User: One methionine on this target lies among several hydrophobic side chains of the binder. What surrounds it? The target is CcmA from Sediminispirochaeta, a protein involved in cell shape determination.

Target: MARQQNKRKASATATTLGPQTVLKGILRFSDSLTIKGVFDGEIEASGHLVVEKGSRVKADIKVSSAVVSGSVTGNILAEEKLEMDSNGQVFGNVRTRRLRIADGVLFEGTCEMIKDPSGVDVFSTRGEKLKKTVTSV

Starting binder: DYDEKLVSFIQIEDKKGDKISILNIKIYKDKNGKKYIEIDLESDIPFTFPMKIFKDKDGKSLLLLLDENGKPIDIIKPKDVKEKKTIKIYQ

Co-folded model of the target and the binder:
Amino acid sequence: MARQQNKRKASATATTLGPQTVLKGILRFSDSLTIKGVFDGEIEASGHLVVEKGSRVKADIKVSSAVVSGSVTGNILAEEKLEMDSNGQVFGNVRTRRLRIADGVLFEGTCEMIKDPSGVDVFSTRGEKLKKTVTSV
Amino acid sequence: DYDEKLVSFIQIEDKKGDKISILNIKIYKDKNGKKYIEIDLESDIPFTFPMKIFKDKDGKSLLLLLDENGKPIDIIKPKDVKEKKTIKIYQ
Repeated sequence: MARQQNKRKASATATTLGPQTVLKGILRFSDSLTIKGVFDGEIEASGHLVVEKGSRVKADIKVSSAVVSGSVTGNILAEEKLEMDSNGQVFGNVRTRRLRIADGVLFEGTCEMIKDPSGVDVFSTRGEKLKKTVTSV
Repeated sequence: DYDEKLVSFIQIEDKKGDKISILNIKIYKDKNGKKYIEIDLESDIPFTFPMKIFKDKDGKSLLLLLDENGKPIDIIKPKDVKEKKTIKIYQ
């Protein structure tokens, strides 16, 4: 049999865990992964993660980017971008360079905004806390 | 595909009042009129804040920025964002 599967392009081909999938464990990938079912564990990759509407993920996640339309409980490091799309629910701590939040999202946790994911915790002890001063235009 | 409007930013200061970071808070609207909030950091210094997003009685998202004790500092509503404004937040 010819090995045609190694010709998959990362941007054009994604692994999909279907809506009836229930998995526990550690997922590692370098491409895109779409989760439509239930996952419990850890997700680590240099690629893109899609958590579809109706999915439930209980995991610590380290990816380059993610779009969450389902439910995630756990911590998300999406180094470049995290998008919480409509009906997305995220409970836990997130760290990302860019956070995009659609209408209809639920979130509770902490958000760490970063610019350079490689050096991430150098300033975490500096007491950088929000204080409110509002200036309207 | 999107109309981007910069509508708020939050200036983050140290205990001495010196600016150390800016959170940019932008509203995007897609071709279907759906709005979303985009937050990014305009500084090399990472910034961590507690946050809660929930739905109001009309089903619209509200974003709460919280202090270290979990009390609201500010409330950001996508439908209420109109123009650029400056929100200064100290540590």

Model: That is target M113, touched by binder L23, I39, L41 and F49. The site consists mainly of two target strands, and the binder pairs backbone to backbone with both: its strand 3 along R98 to A102, and its strand 4 along L106 to I114. Target L99, I101, F107 and C111 offer more hydrophobic surface, with charged residues such as R98, R100 and D103 nearby. All structures and effects here come from computation, not from experiment.

User: The first trial mutates the binder with I37V, M51F and I53R. What happens?

Model: Predicted affinity decreases. In the starting design, I37 pairs with the backbone of target I101, M51 lies against L99, F107 and C111, and I53 covers I101, V105 and F107. The variant cannot be placed reliably. A rigid ring and a charge may suit this hydrophobic patch poorly, but no mutation is tested alone.

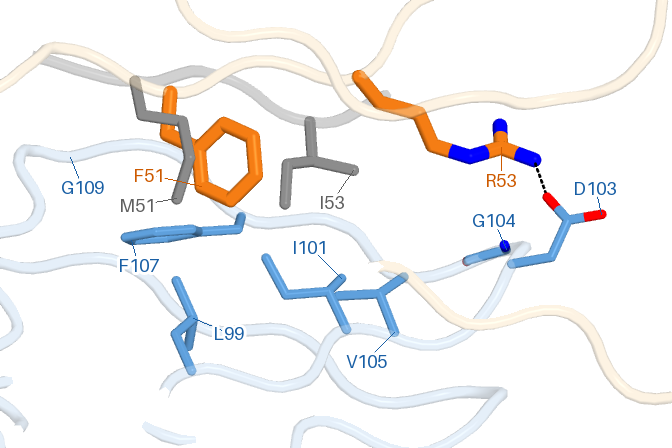
M51F and I53R near target L99, I101, V105 and F107, with old side chains gray, new ones orange and target residues blue. The close-ups each come from a single predicted structure, whose polar contacts are dashed; the text goes by what most predictions agree on, which may be fewer bonds.

User: What about K60R?

Model: Predicted affinity is essentially unchanged. K60, on binder strand 5, forms a salt bridge with target D103, whereas arginine only grazes it. That bridge seems to contribute little, and the lysine stays.

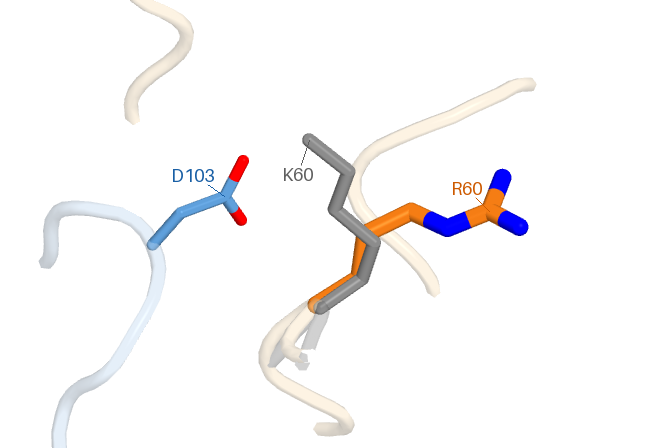
K60R beside target D103, with the old binder laid onto the new pose.

User: And Y28F, on strand 2?

Model: It is neither a better nor a poorer predicted binder. Both rings rest against target R100, so the hydroxyl appears dispensable. The starting sequence remains the working design.

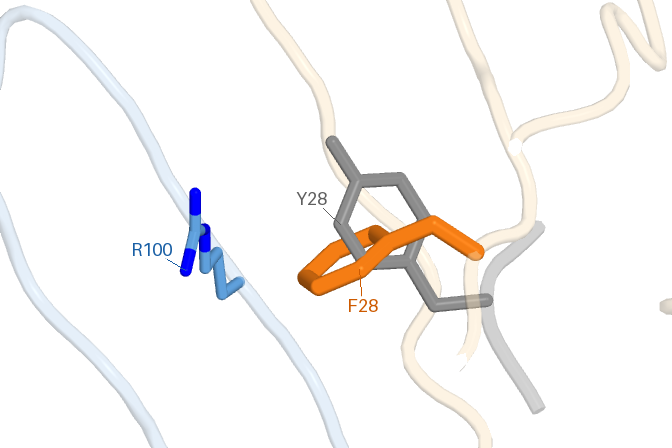
Y28F next to target R100.

User: How does E38P fare?

Model: It is predicted to destabilize the complex greatly. Binder E38 forms salt bridges with target R98 and R100, and with proline no dependable pose emerges. Proline removes the charge and also lacks the backbone NH that a strand uses for pairing, so either loss could matter.

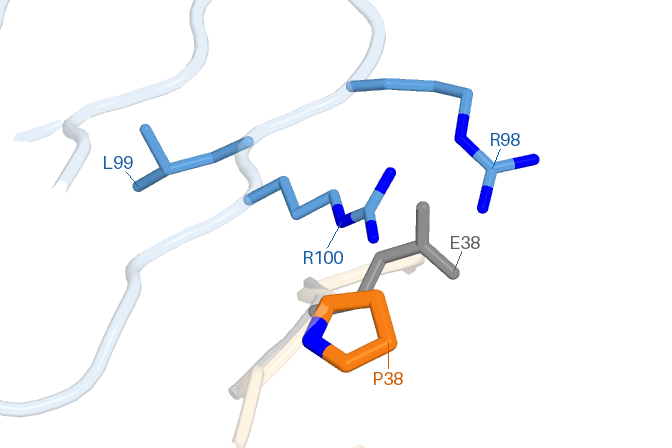
E38P with target R98, L99 and R100.

User: What do G59P and I73R do together?

Model: They give a poorer predicted binder. G59 only brushes target D103 and G104, while I73 touches K132 and makes a backbone hydrogen bond to it. The variant's placement is uncertain. Proline might strain strand 5, or arginine might be repelled by the target's nearby lysines.

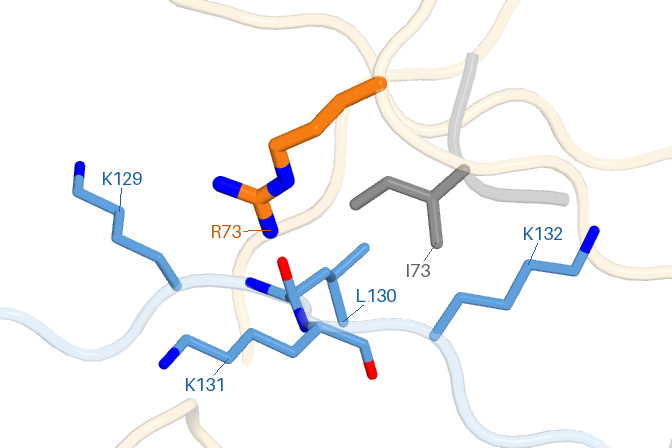
I73R near target K129 to K132, with the variant laid onto the earlier design's pose.

User: And I45T, F47V and M51Y?

Model: Predicted affinity decreases. Loop residue I45 hardly reaches target R126, but F47 pairs with the M113 backbone and touches L130, and M51 sits in the hydrophobic patch. The new complex is too uncertain to read contacts from, so the cause stays open. None of these mutations is kept.

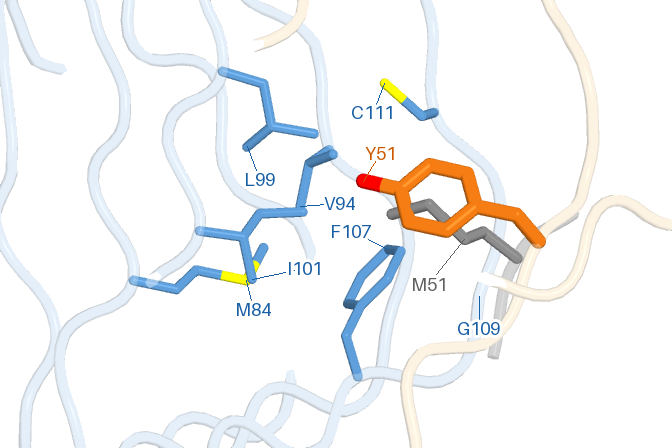
M51Y among target L99, I101, F107 and C111.

User: What does I53Y do?

Model: It is predicted to stabilize the complex. The tyrosine keeps strand 4's backbone bond to target F107 and still covers I101 and V105, though it no longer lies against F107. Binder S61 also loses some contacts with D103 and V105. The contacts do not explain the gain, although a broad ring may cover this edge of the patch well. Y53 enters the working design.

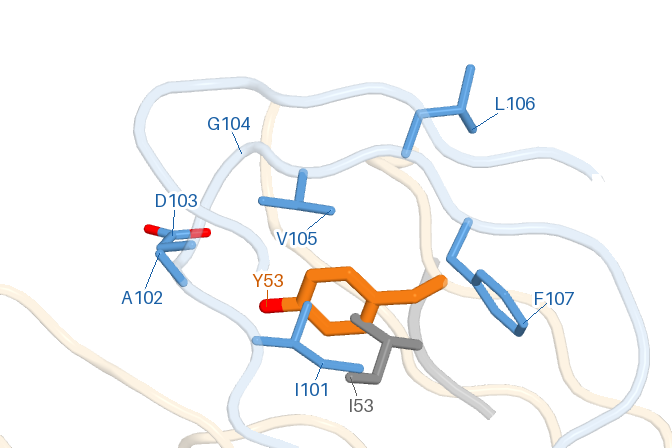
I53Y alongside target I101, V105 and F107.

User: On that background, what about I37V, F47M and S61W?

Model: The result is a much poorer predicted binder. I37 and F47 pair with the backbones of target I101 and M113, and S61 hydrogen bonds to D103 and G104. No trustworthy pose is found for the variant. Tryptophan may be too bulky for the serine's place, but the other mutations could contribute.

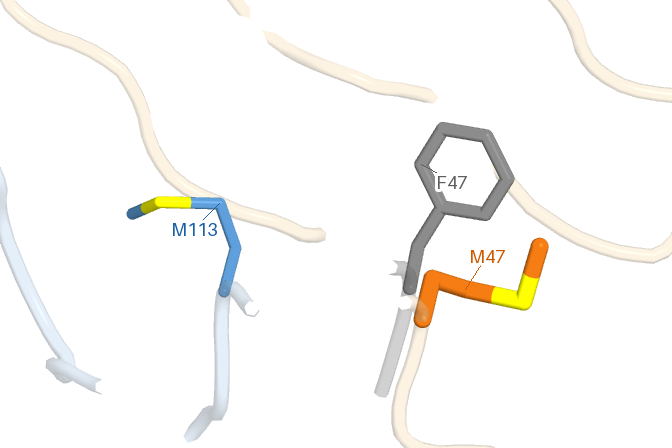
F47M by target M113, with the variant laid onto the earlier design's pose.

User: And F9M with M51Y?

Model: Predicted affinity decreases sharply. F9, on strand 1, has no lasting target contact, while M51 touches target F107 and pairs with G109. Again the binder cannot be positioned reliably. Every trial with a ring at 51 has fared badly, suggesting that flexible methionine fits better, but each includes other mutations, and F9M could disturb the binder's own fold.

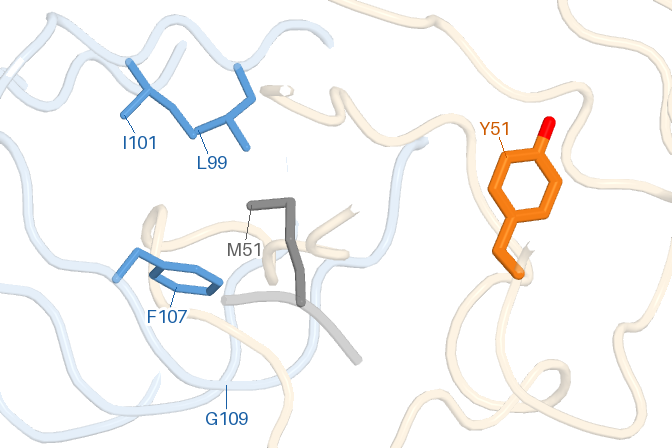
M51Y near target L99, I101, F107 and G109, with the variant laid onto the earlier design's pose.

User: How about Y36N, F49V and K84Q?

Model: This set is predicted to destabilize the complex severely. Y36 lies over target R100 and A102, F49 over C111 and M113, and K84 makes no consistent contact. The variant's pose is unresolved. Losing the aromatic rings plausibly removes useful packing, though their separate effects are unknown.

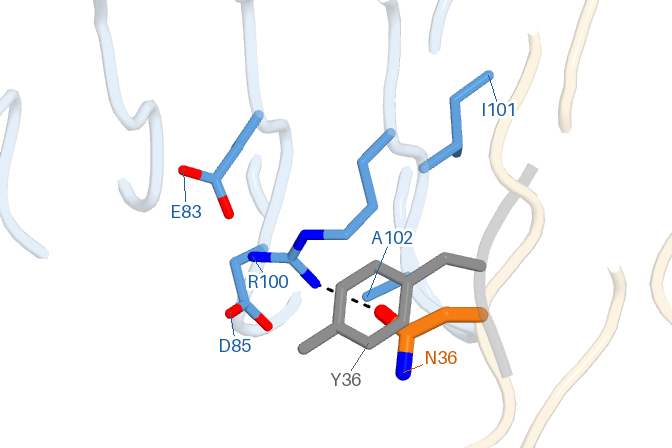
Y36N near target R100, I101 and A102.

User: What does S43F do alone?

Model: It makes a far poorer predicted binder. S43 sits in the loop between strands 3 and 4 and just skims target K115; with phenylalanine, there is no credible pose. So faint a contact cannot explain the drop, and the loop's shape may depend on a small or polar residue. The working design still carries only I53Y.

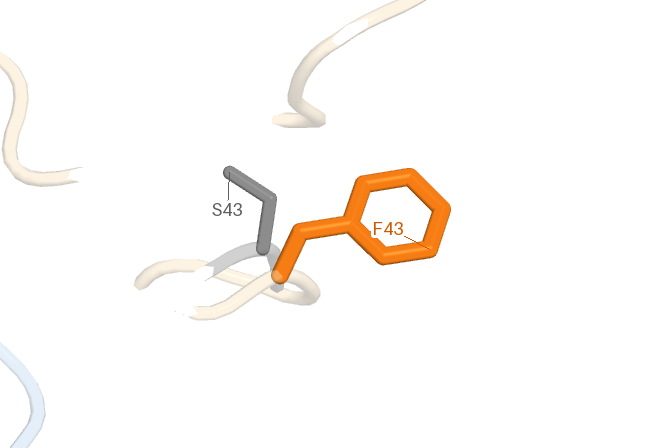
Close-up of S43F, with no target residue near enough to be drawn.

User: What comes of K35Y and L66K?

Model: Predicted affinity increases greatly. Y35, on strand 3, keeps the lysine's backbone bond to target D103. K66, on strand 5, comes just within reach of E108, where leucine had no steady contact.

The pose also shifts. Binder E4 gains a salt bridge with target R100, I37 settles against I101, and L41 reaches K115. Meanwhile, the bridges from K34 to D85 and from E38 to R100 disappear, as does P46's contact with I114. The gain may come from this reseating, and neither mutation can be credited alone. Both join the working design.

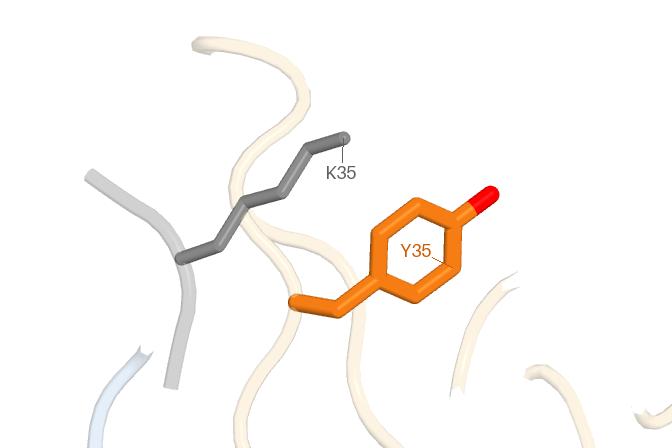
K35Y, with the old binder laid onto the new pose and no target residue near enough to be drawn.

User: And Y2E, T48I and P50L?

Model: They yield a better predicted binder. Position 2 gives up a faint contact with target R100. On strand 4, I48 rests on E112 as threonine did, and L50 lies against T110, which proline scarcely reached. Binder E38 regains its bridge to R100 and F49 gains contact with M113, while a few contacts lapse, including I37's side chain against I101. Replacing proline may make the strand more regular, though that is not isolated. All three are carried forward.

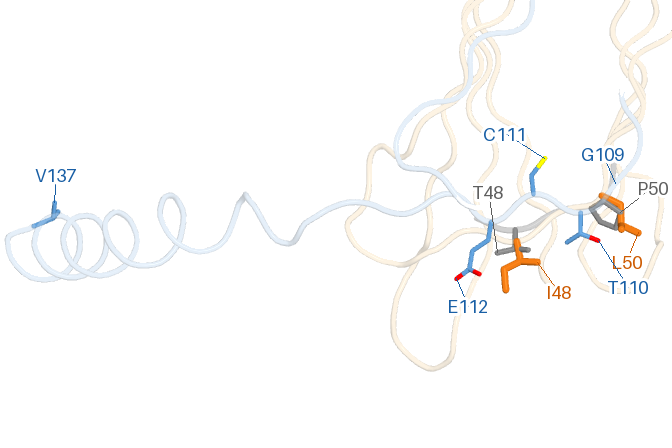
T48I and P50L opposite target G109 to E112.

User: What about D40E with L41S, on strand 3?

Model: The pair is predicted to destabilize the complex substantially. D40 hardly meets the target, and the longer E40 forms a salt bridge with R98. But L41 spans target M113, I114 and K115, whereas serine touches only M113. Binder E4's bridge to R100 and E42's backbone bond to K115 also vanish. These losses may outweigh the new bridge.

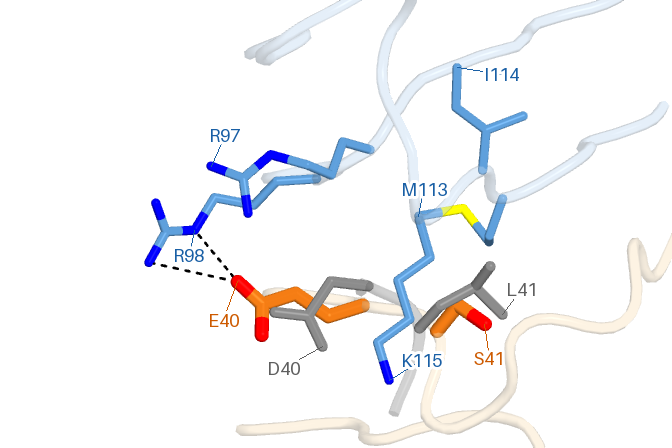
D40E and L41S with target R97, R98 and M113 to K115.

User: And E38R with L41F?

Model: Predicted affinity decreases steeply. E38's bridges to target R98 and R100 give way to a positive charge close to R100. F41 retains leucine's partners, although E42 loses its bond to K115. Repulsion is a likely cause, but the phenylalanine cannot be cleared.

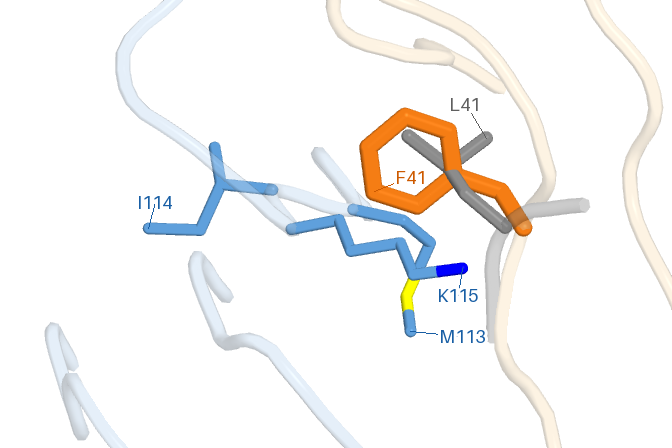
L41F against target M113, I114 and K115, with the old binder laid onto the new pose.

User: What does L41D do by itself?

Model: It is a poorer predicted binder. Aspartate keeps contact with target M113 but loses I114 and K115, and E42's backbone bond goes too. Despite the nearby lysine, no salt bridge forms. A short, charged side chain seems ill suited to covering the methionine and isoleucine.

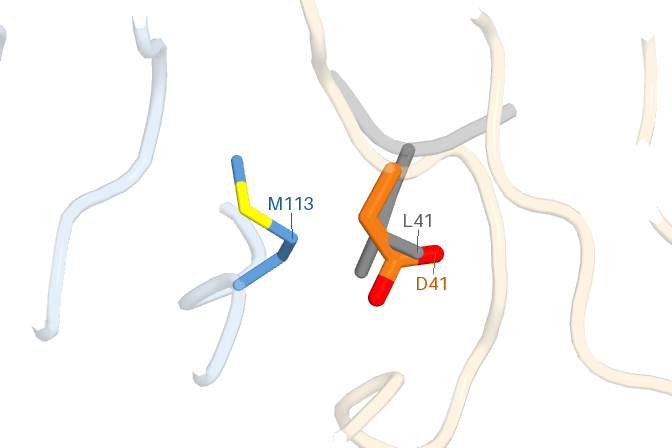
L41D beside target M113, with the old binder laid onto the new pose.

User: And S43Y?

Model: It is predicted to destabilize the complex strongly. Serine only brushes target K115, and the tyrosine variant has no reliable placement. As with phenylalanine, the contacts offer no explanation, but both results suggest that this loop tolerates a large ring poorly.

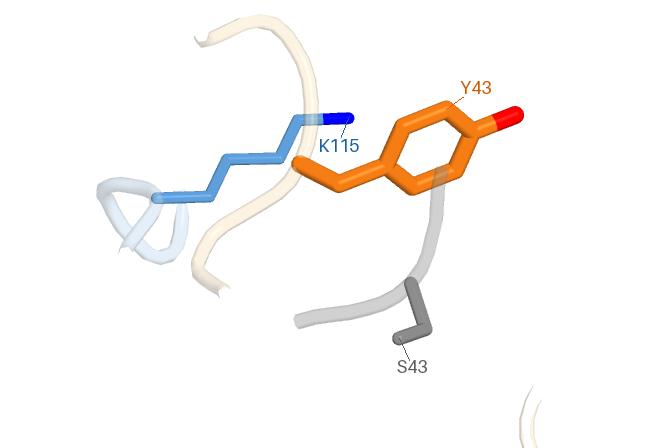
S43Y near target K115, with the variant laid onto the earlier design's pose.

User: What about D14S, D40E and L41S together?

Model: Predicted affinity stays about level, so the working design is retained. S41 again touches only target M113, but E40 now bridges both R97 and R98, and the E4 and E42 bonds survive. Position 14, on strand 1, has no steady contact before or after. D14S is all that separates this from the much poorer predicted binder with D40E and L41S, so its effect is either indirect or reflects uncertainty in the predictions. Losing L41 can apparently be offset.

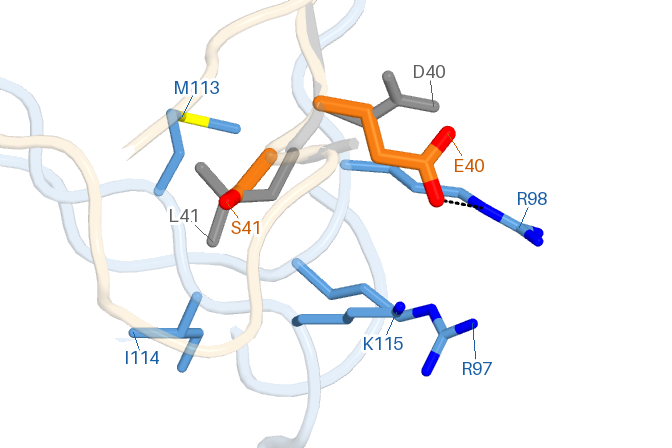
D40E and L41S, in the variant with D14S, facing target R97, R98 and M113 to K115.

User: That is the last trial. Which design comes out best?

Model: The one carrying Y2E, K35Y, T48I, P50L, I53Y and L66K. It is a far better predicted binder than the start, and its interface is modelled with confidence.

Final binder: DEDEKLVSFIQIEDKKGDKISILNIKIYKDKNGKYYIEIDLESDIPFIFLMKYFKDKDGKSLLLLKDENGKPIDIIKPKDVKEKKTIKIYQ

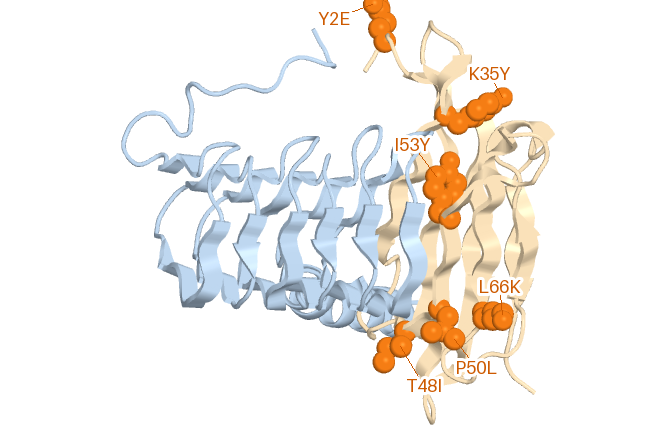
The final complex, with the target pale blue, the binder pale orange and side chains that differ from the start as orange spheres.

User: So what does this target want from a binder?

Model: The predictions favor two paired strand edges: binder 35, 37 and 39 along target D103, I101 and L99, and binder 47, 49, 51 and 53 along M113, C111, G109 and F107. Hydrophobic side chains complete the interface, with L23, I39, L41 and F49 around M113, M51 against I101, F107 and C111, and tyrosine at 53 over I101 and V105. The target's arginines are met by acidic E4 and E38 and by the ring of Y36. Y35 with K66, and I48 and L50 with E2, are favored as groups.

The predictions argue against large rings at 43, proline at 38 and aspartate at 41. Less certainly, since these mutations came with others, they disfavor arginine at 38 or 53, rings at 51 and smaller side chains at 36, 47 and 49.